The target is a bacterial RNA polymerase sigma factor, a subunit that directs the polymerase to promoters. Its site is a largely helical surface, with hydrophobic side chains bordered by charged ones. All structures and binding outcomes described here come from computation, not measurement.

Target sequence: MRAYVIKQETELRVDNERTVTEPGLSDEAAIRRVLQGERNAYEVIMRRYNQRLFRIARSYIRDEDEIEDVVQETYIKAYEQLHRFEFRSRFSTWLTRILMNEALARARRQQRFSPLAPDGQDDPGAERRQHALAPEKETPMERLMNAELKEILEKAVDDLPEKYRLVYMMREVEGMSVAETSECLAITQTNVKVRVNRAKEMLRGTISGFYQQEEVFEFNLVRCDRIVKGVLERIGAR

The starting design is a three-helix minibinder of 71 residues: MDVEKIKKMIEKLSKEDLKEGIYKARRAADLLILLYKLSDDKKERKELQDNITKAMTLHKLFLEEYERRNR

Co-folded model of the target and the binder:
Amino acid sequence: MRAYVIKQETELRVDNERTVTEPGLSDEAAIRRVLQGERNAYEVIMRRYNQRLFRIARSYIRDEDEIEDVVQETYIKAYEQLHRFEFRSRFSTWLTRILMNEALARARRQQRFSPLAPDGQDDPGAERRQHALAPEKETPMERLMNAELKEILEKAVDDLPEKYRLVYMMREVEGMSVAETSECLAITQTNVKVRVNRAKEMLRGTISGFYQQEEVFEFNLVRCDRIVKGVLERIGAR
Amino acid sequence: MDVEKIKKMIEKLSKEDLKEGIYKARRAADLLILLYKLSDDKKERKELQDNITKAMTLHKLFLEEYERRNR
Repeated sequence: MRAYVIKQETELRVDNERTVTEPGLSDEAAIRRVLQGERNAYEVIMRRYNQRLFRIARSYIRDEDEIEDVVQETYIKAYEQLHRFEFRSRFSTWLTRILMNEALARARRQQRFSPLAPDGQDDPGAERRQHALAPEKETPMERLMNAELKEILEKAVDDLPEKYRLVYMMREVEGMSVAETSECLAITQTNVKVRVNRAKEMLRGTISGFYQQEEVFEFNLVRCDRIVKGVLERIGAR
Repeated sequence: MDVEKIKKMIEKLSKEDLKEGIYKARRAADLLILLYKLSDDKKERKELQDNITKAMTLHKLFLEEYERRNR
């Protein structure tokens, strides 16, 4: 009976294509199908949350292969404990907390293994190799400039203290609500807002440093012309 | 910003300096846009917007000269 009702609702939603096409299967519906033995419905969950989980894990771990391992472990643990999820909170919040526990544990092992992993051996080369990855539809010059800006922002975010980096990633990068972020981090909504503001202030400070260091082209253009005119006037070659 | 005066200065640049100007003007605009997105203060946002406009105007002028030379 229950499978028939679910199938009928799906067929009716197909008849109302706009709603079904855009939002897709809800978390609750996908989870209930997984619990009934339809494991392929878990793919809906994983594809929905992959980017979010990866970006949050990056708040703890820099090595992307390790982040992928952590995300996989998160999904496996969530699958094994899915029958215990009681829908008293959002599934996204529950899943994100599992990720944070896995990522924190992995980061602590990495901290012991290479607390300054950045002997620097990979960073210079990694910079240039990362520049080879480009979004579609960009010109070669735009890809280079976007890669440099991305590196500046990534470094600025990496330099944030962990609690500010987490809140910034959740609120500004992943677009999680104040309420969702508050639940994931187990802090007040006021504290979420305060931490976001402090994170932005720190990022502005860092980004301003890069702007000031690289903003000379306008003054150099005017200064150069002034020097040339001054010399020409003195030697009478005008 | 005096656009016509800037145009005349740009016309005198070497090919290498023109290419550098294109790159730096765009980079400055992008950094300023990022700072704008990170700011909540009205006065700071207004100043940033003005500087974004200047940087993008410079970028446009550099590109127009580059394209003129390559026609």

Binder helix 2 supplies most of the starting interface. Its L31, L34, L35 and L38 line a hydrophobic stretch that includes target L149, I152, L203 and I207, while its R27 forms salt bridges with target E148 and E214. Each candidate is made from, and compared with, the best design so far, called the parent. Substitutions are always in the binder, and residues numbered above 71 always belong to the target.

The first candidate combines M9I, A28L and D40N. M9 in helix 1 rests against target L221, V222 and D225, A28 in helix 2 grazes Y211, and loop residue D40 lies at the edge of N197 and K200. It is a poorer predicted binder and is dropped. L28 reaches Y211 and E214, and N40 hydrogen-bonds to N197, but I9 loses V222 and helix 2 loses packing against E148 and I152. Those losses may outweigh the gains.

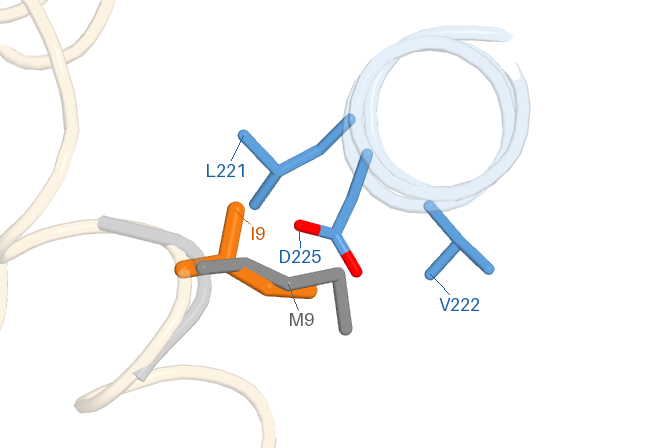
M9I beside target L221, V222 and D225, with the old side chain in gray, the new one in orange and target residues in blue. Each close-up shows one of several predicted models, with close polar atoms joined by dashes; the text goes by what most predictions agree on, which may be fewer bonds.

L13E changes a loop leucine touching target L221, and L34M a helix 2 leucine touching I207. Predicted binding is about the same, so the parent stays. E13 still meets L221, while M34 keeps I207 and adds L149, suggesting that another hydrophobic side chain can serve at 34.

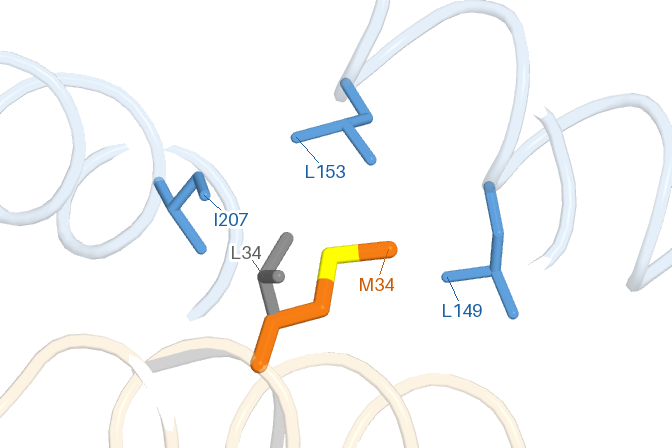
L34M with target L149, L153 and I207.

Next come L32Y, where the helix 2 leucine lies against target Y211, and L58E, where the helix 3 leucine brushes F217. The result is a poorer predicted binder and is set aside. Y32 adds a hydrogen bond to Y211, but E58 has no lasting contact and the binder shifts. Either the bulkier ring or a charge near a hydrophobic surface could be responsible.

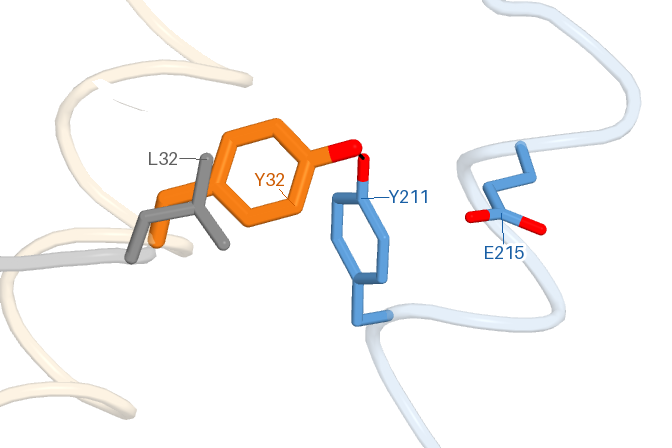
L32Y near target Y211 and E215.

K12Y is paired with L38Q. K12 in helix 1 only skims target D225 and K229, whereas L38 in helix 2 sits against K200, L203 and R204 and makes a backbone hydrogen bond to R204. This candidate is a far poorer predicted binder and is discarded. It has no reliable modelled placement. A polar amide replacing a well-packed leucine is the likelier cause, though the substitutions are not separated.

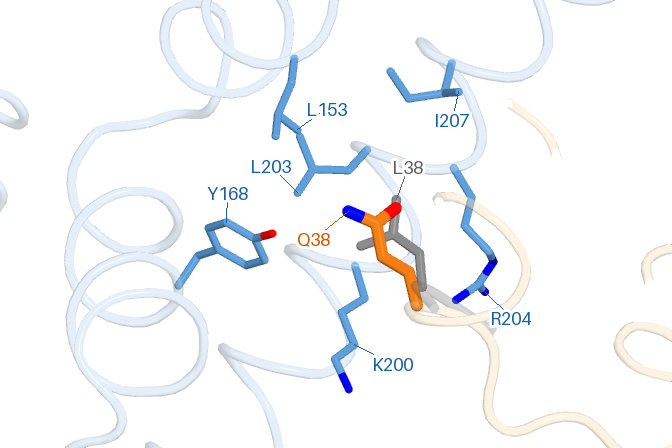
L38Q laid onto the parent's pose, with target residues including K200, L203, R204 and I207.

L35K alters a helix 2 leucine nestled against target R204, I207 and S208, and L58M alters the light contact with F217. Again the parent stays, as this is a far poorer predicted binder. Its position on the target is too uncertain to read contacts from. Lysine at 35 would plausibly bring a partly buried positive charge up against R204.

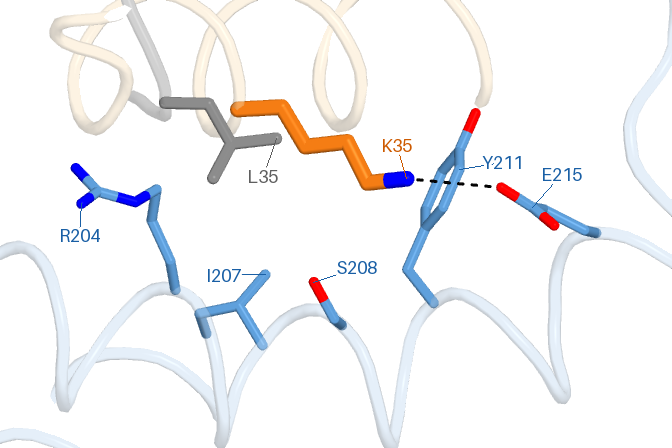
L35K among target R204, I207, S208, Y211 and E215.

Another candidate carries D17N and F62Y. D17 in helix 2 has no consistent target contact, and F62 in helix 3 leans on target F217. It is a better predicted binder and becomes the parent. In a shifted pose, N17 hydrogen-bonds to D225 and the L221 backbone, binder S14 also bonds to D225, and Y62 only grazes F219 and L221. Removing a negative charge near D225 could help, but so could repositioning by the tyrosine.

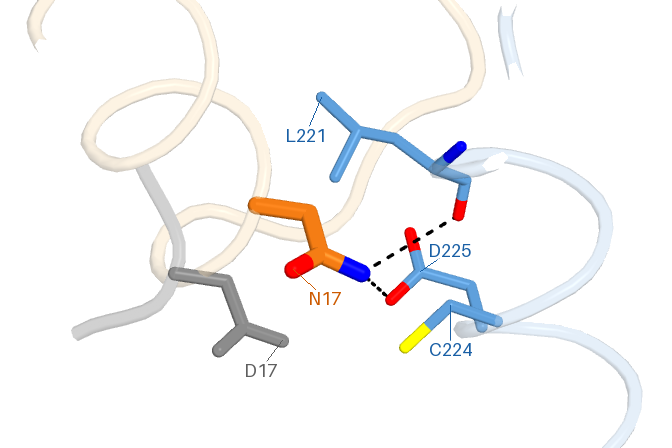
D17N with target L221, C224 and D225.

L31V, L34E and L58Y arrive together. In this parent, L31 contacts target L149, F210 and Y211, L34 contacts L153 and I207, and L58 contacts V216 and F219. The combination is a far poorer predicted binder and is not kept. No dependable pose emerges. Glutamate facing hydrophobic residues is a likely liability, although the shorter valine or larger tyrosine may contribute.

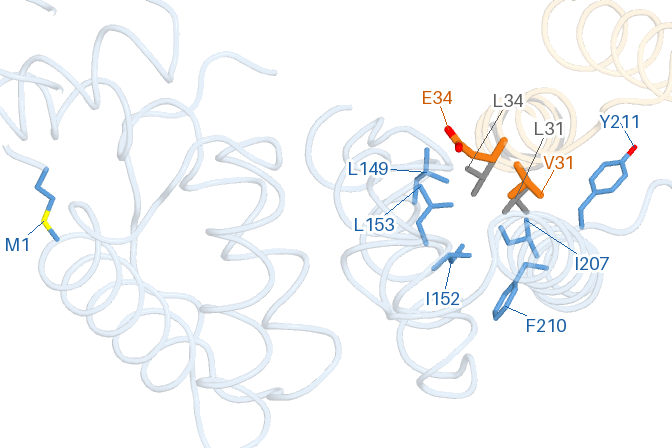
L31V and L34E with target residues including L149, I152, L153, I207, F210 and Y211.

L34I changes the leucine against target L153 and I207, while L63F changes a helix 3 residue with no stable contact. Predicted binding is essentially unchanged, and neither is retained. I34 keeps both partners and F63 remains unengaged, consistent with a conservative swap plus a change outside the interface.

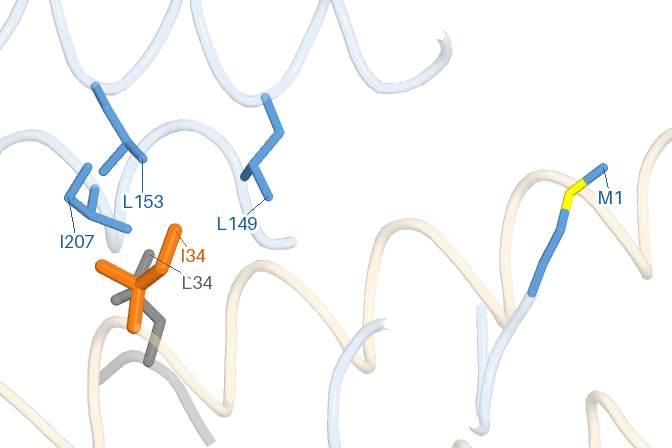
L34I beside target M1, L149, L153 and I207.

L34I, at the same L153 and I207 contact, is then combined with E20I, where the helix 2 glutamate touches target L221. This is a comparable predicted binder, leaving the parent in place. I34 holds only L153 here, and I20 still meets L221, so that contact apparently needs no charge.

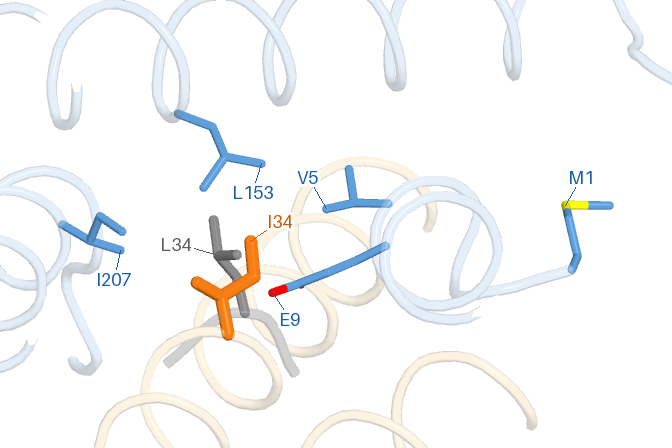
L34I with target M1, V5, E9, L153 and I207.

A25E replaces a helix 2 alanine that just reaches target V216, and D40I replaces a loop aspartate now salt-bridged to K200. The pair gives a poorer predicted binder and is dropped. E25 finds no steady partner, I40 merely brushes N197 and R204, and helix 2 loses contacts with L153, F210 and Y211. The missing salt bridge may be part of the cost.

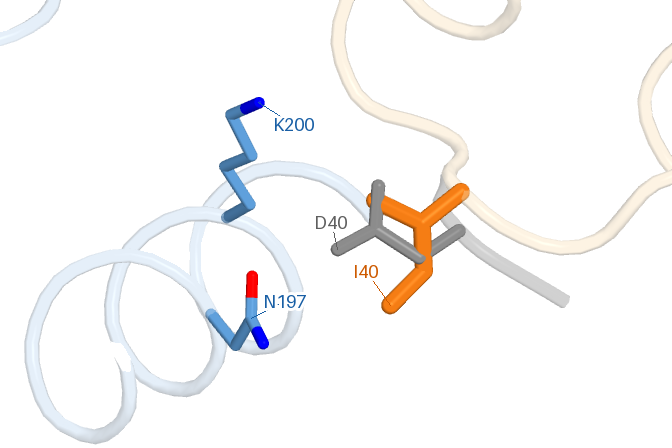
D40I near target N197 and K200.

I6T and N51K affect a helix 1 isoleucine resting on target F219 and a helix 3 asparagine skimming Q213 and F217. Predicted binding hardly moves, and the parent is retained. T6 loses the F219 contact and K51 only grazes Y211, which suggests that both positions are peripheral.

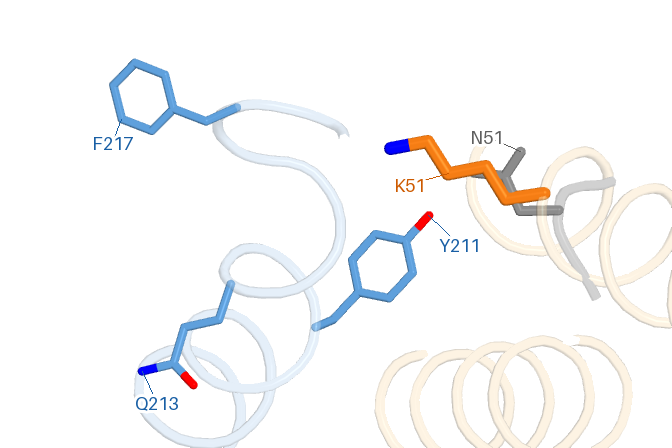
N51K with target Y211, Q213 and F217.

N17S, A28F and L32Y all fall in helix 2. N17 hydrogen-bonds to target L221 and D225, A28 fits against Y211 and V216, and L32 also touches Y211. This is a far poorer predicted binder and goes no further. S17 keeps a bond to D225, but the pose changes: F28 and Y32 move onto Q212 and Q213, and binder Y23 loses M145 and E148. Two added aromatic rings may be too much bulk around Y211.

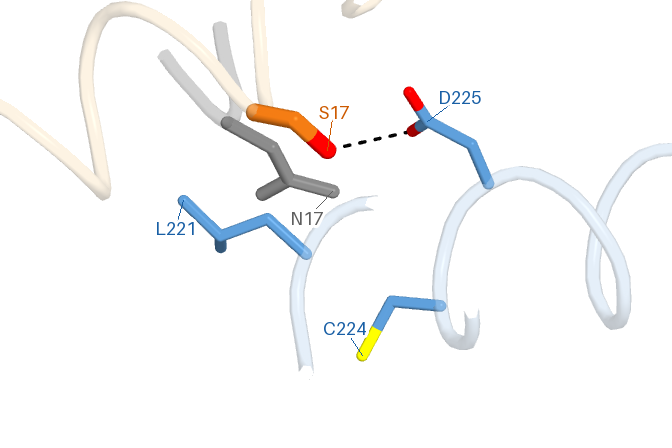
N17S beside target L221, C224 and D225.

L34K and L35V change neighboring leucines, the first touching target L153 and I207, the second R204, I207 and S208. The candidate is a far poorer predicted binder and is rejected. It cannot be placed with confidence. As with glutamate, a charge at 34 probably suits this hydrophobic surface badly, and valine may underfill the space at 35.

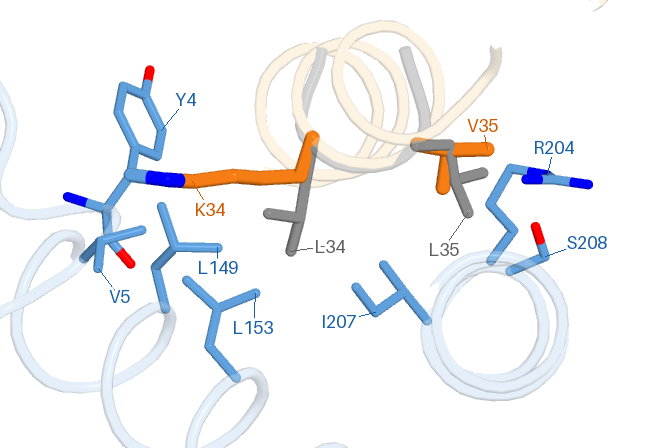
L34K and L35V with target residues including L149, L153, R204, I207 and S208.

N17D restores aspartate where asparagine bonds to target L221 and D225, and S39T changes a loop serine at the fringe of R204. Predicted binding is about level with the parent, which stays. T39 remains marginal, while the pose shifts and the hydrogen bonds from binder positions 14 and 17 disappear. The contacts do not explain this tolerance. It hints that F62Y matters more to the earlier gain than those bonds do.

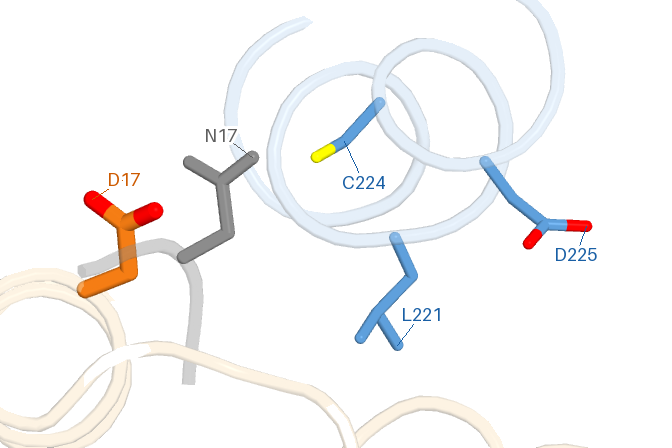
N17D with target L221, C224 and D225.

K37E reverses a helix 2 charge that has no regular target partner, and L58I changes the leucine lying on target V216 and F219. The result is a similar predicted binder and is not carried forward. E37 stays unengaged, and I58 meets V216 and F217, probably an equivalent hydrophobic contact.

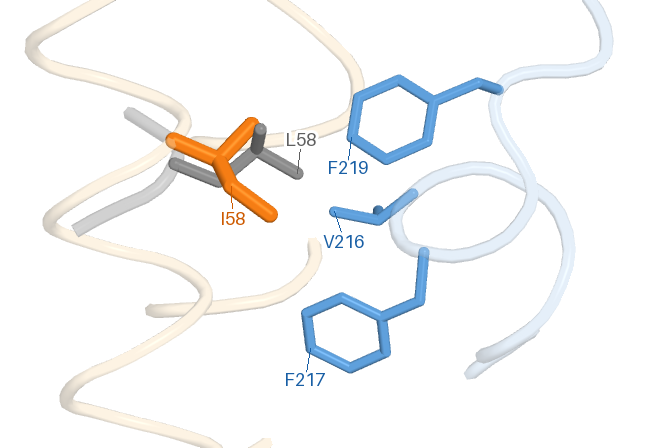
L58I beside target V216, F217 and F219.

A28K and D30A are combined with K37E. A28 touches target Y211 and V216, D30 in helix 2 touches L149, and K37 has no steady contact. This candidate is a better predicted binder, and all three substitutions pass into the parent. The binder shifts, with K28 forming a salt bridge to E215 and A30 settling against E148 and L149. Binder R26 gains L144 and E148 as Y23 loses its contacts. Unlike leucine or phenylalanine, lysine at 28 can pair with a nearby acid, and alanine at 30 may relieve repulsion from E148. Neither effect is isolated.

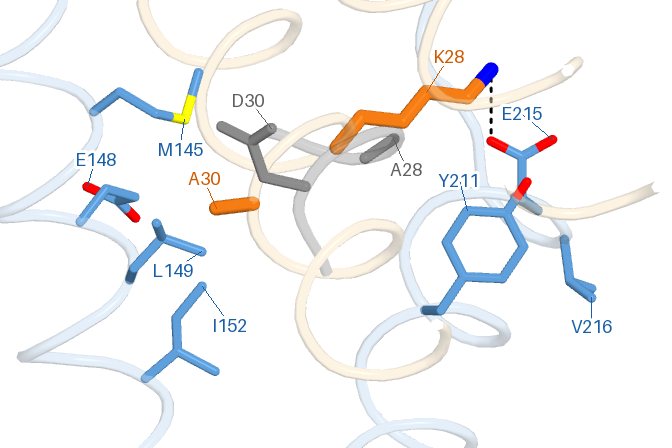
D30A and A28K with target residues including E148, L149, Y211, E215 and V216.

H59Y and L63F change two helix 3 residues that both touch target M141 in this parent. They yield a better predicted binder and are kept. Y59 hydrogen-bonds to the M141 backbone and lies against M141 and M145, while F63 covers P140 and M141. Binder R26 and K28 gain salt bridges to E148 and E218, respectively. Aromatic rings plausibly suit this proline and methionine surface. L63F makes no evident difference in the earlier pose, so any benefit from it probably depends on helix 3 being within reach.

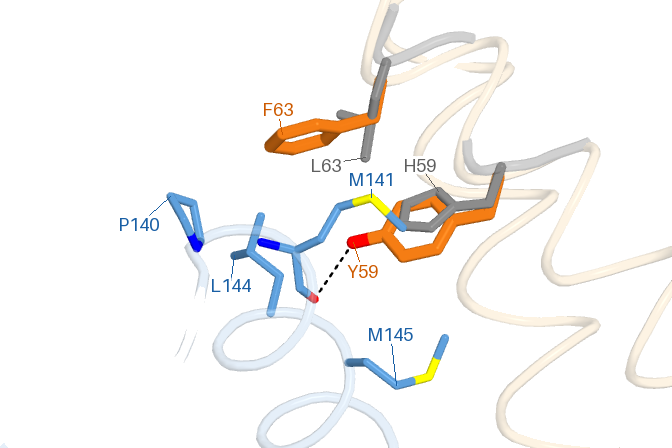
H59Y and L63F with target P140, M141, L144 and M145.

That candidate is the best overall. It carries D17N, A28K, D30A, K37E, H59Y, F62Y and L63F, has a confidently modelled interface, and is a far better predicted binder than the starting design.

Final sequence: MDVEKIKKMIEKLSKENLKEGIYKARRKAALLILLYELSDDKKERKELQDNITKAMTLYKLYFEEYERRNR

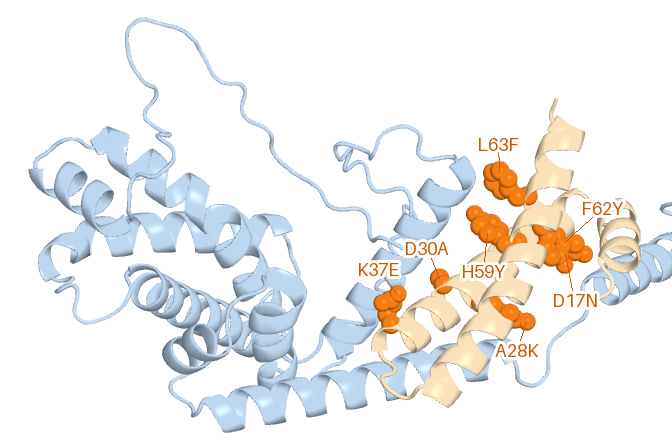
The whole final complex, with the target in pale blue, the binder in pale orange and side chains that differ from the start as orange spheres.

The predictions favor a hydrophobic face on binder helix 2, with leucines at 31, 32, 34, 35 and 38 covering the target surface around L149, I152, L203, I207 and Y211. Position 34 also accepts methionine or isoleucine. Beside that face, they favor positive side chains at binder 26, 27 and 28 for target E148, E214, E215 and E218, and a small neutral residue at 30. Aromatics at binder 59 and 63 suit target P140, M141 and M145. Tyrosine at 62 accompanies a gain, while the hydrogen bonds from N17 appear dispensable.

The changes to avoid, each inferred from candidates with several substitutions, are charges at binder 34 or 35, a polar residue at 38, bulky hydrophobic residues at 28, tyrosine at 32, and possibly loss of the aspartate at 40.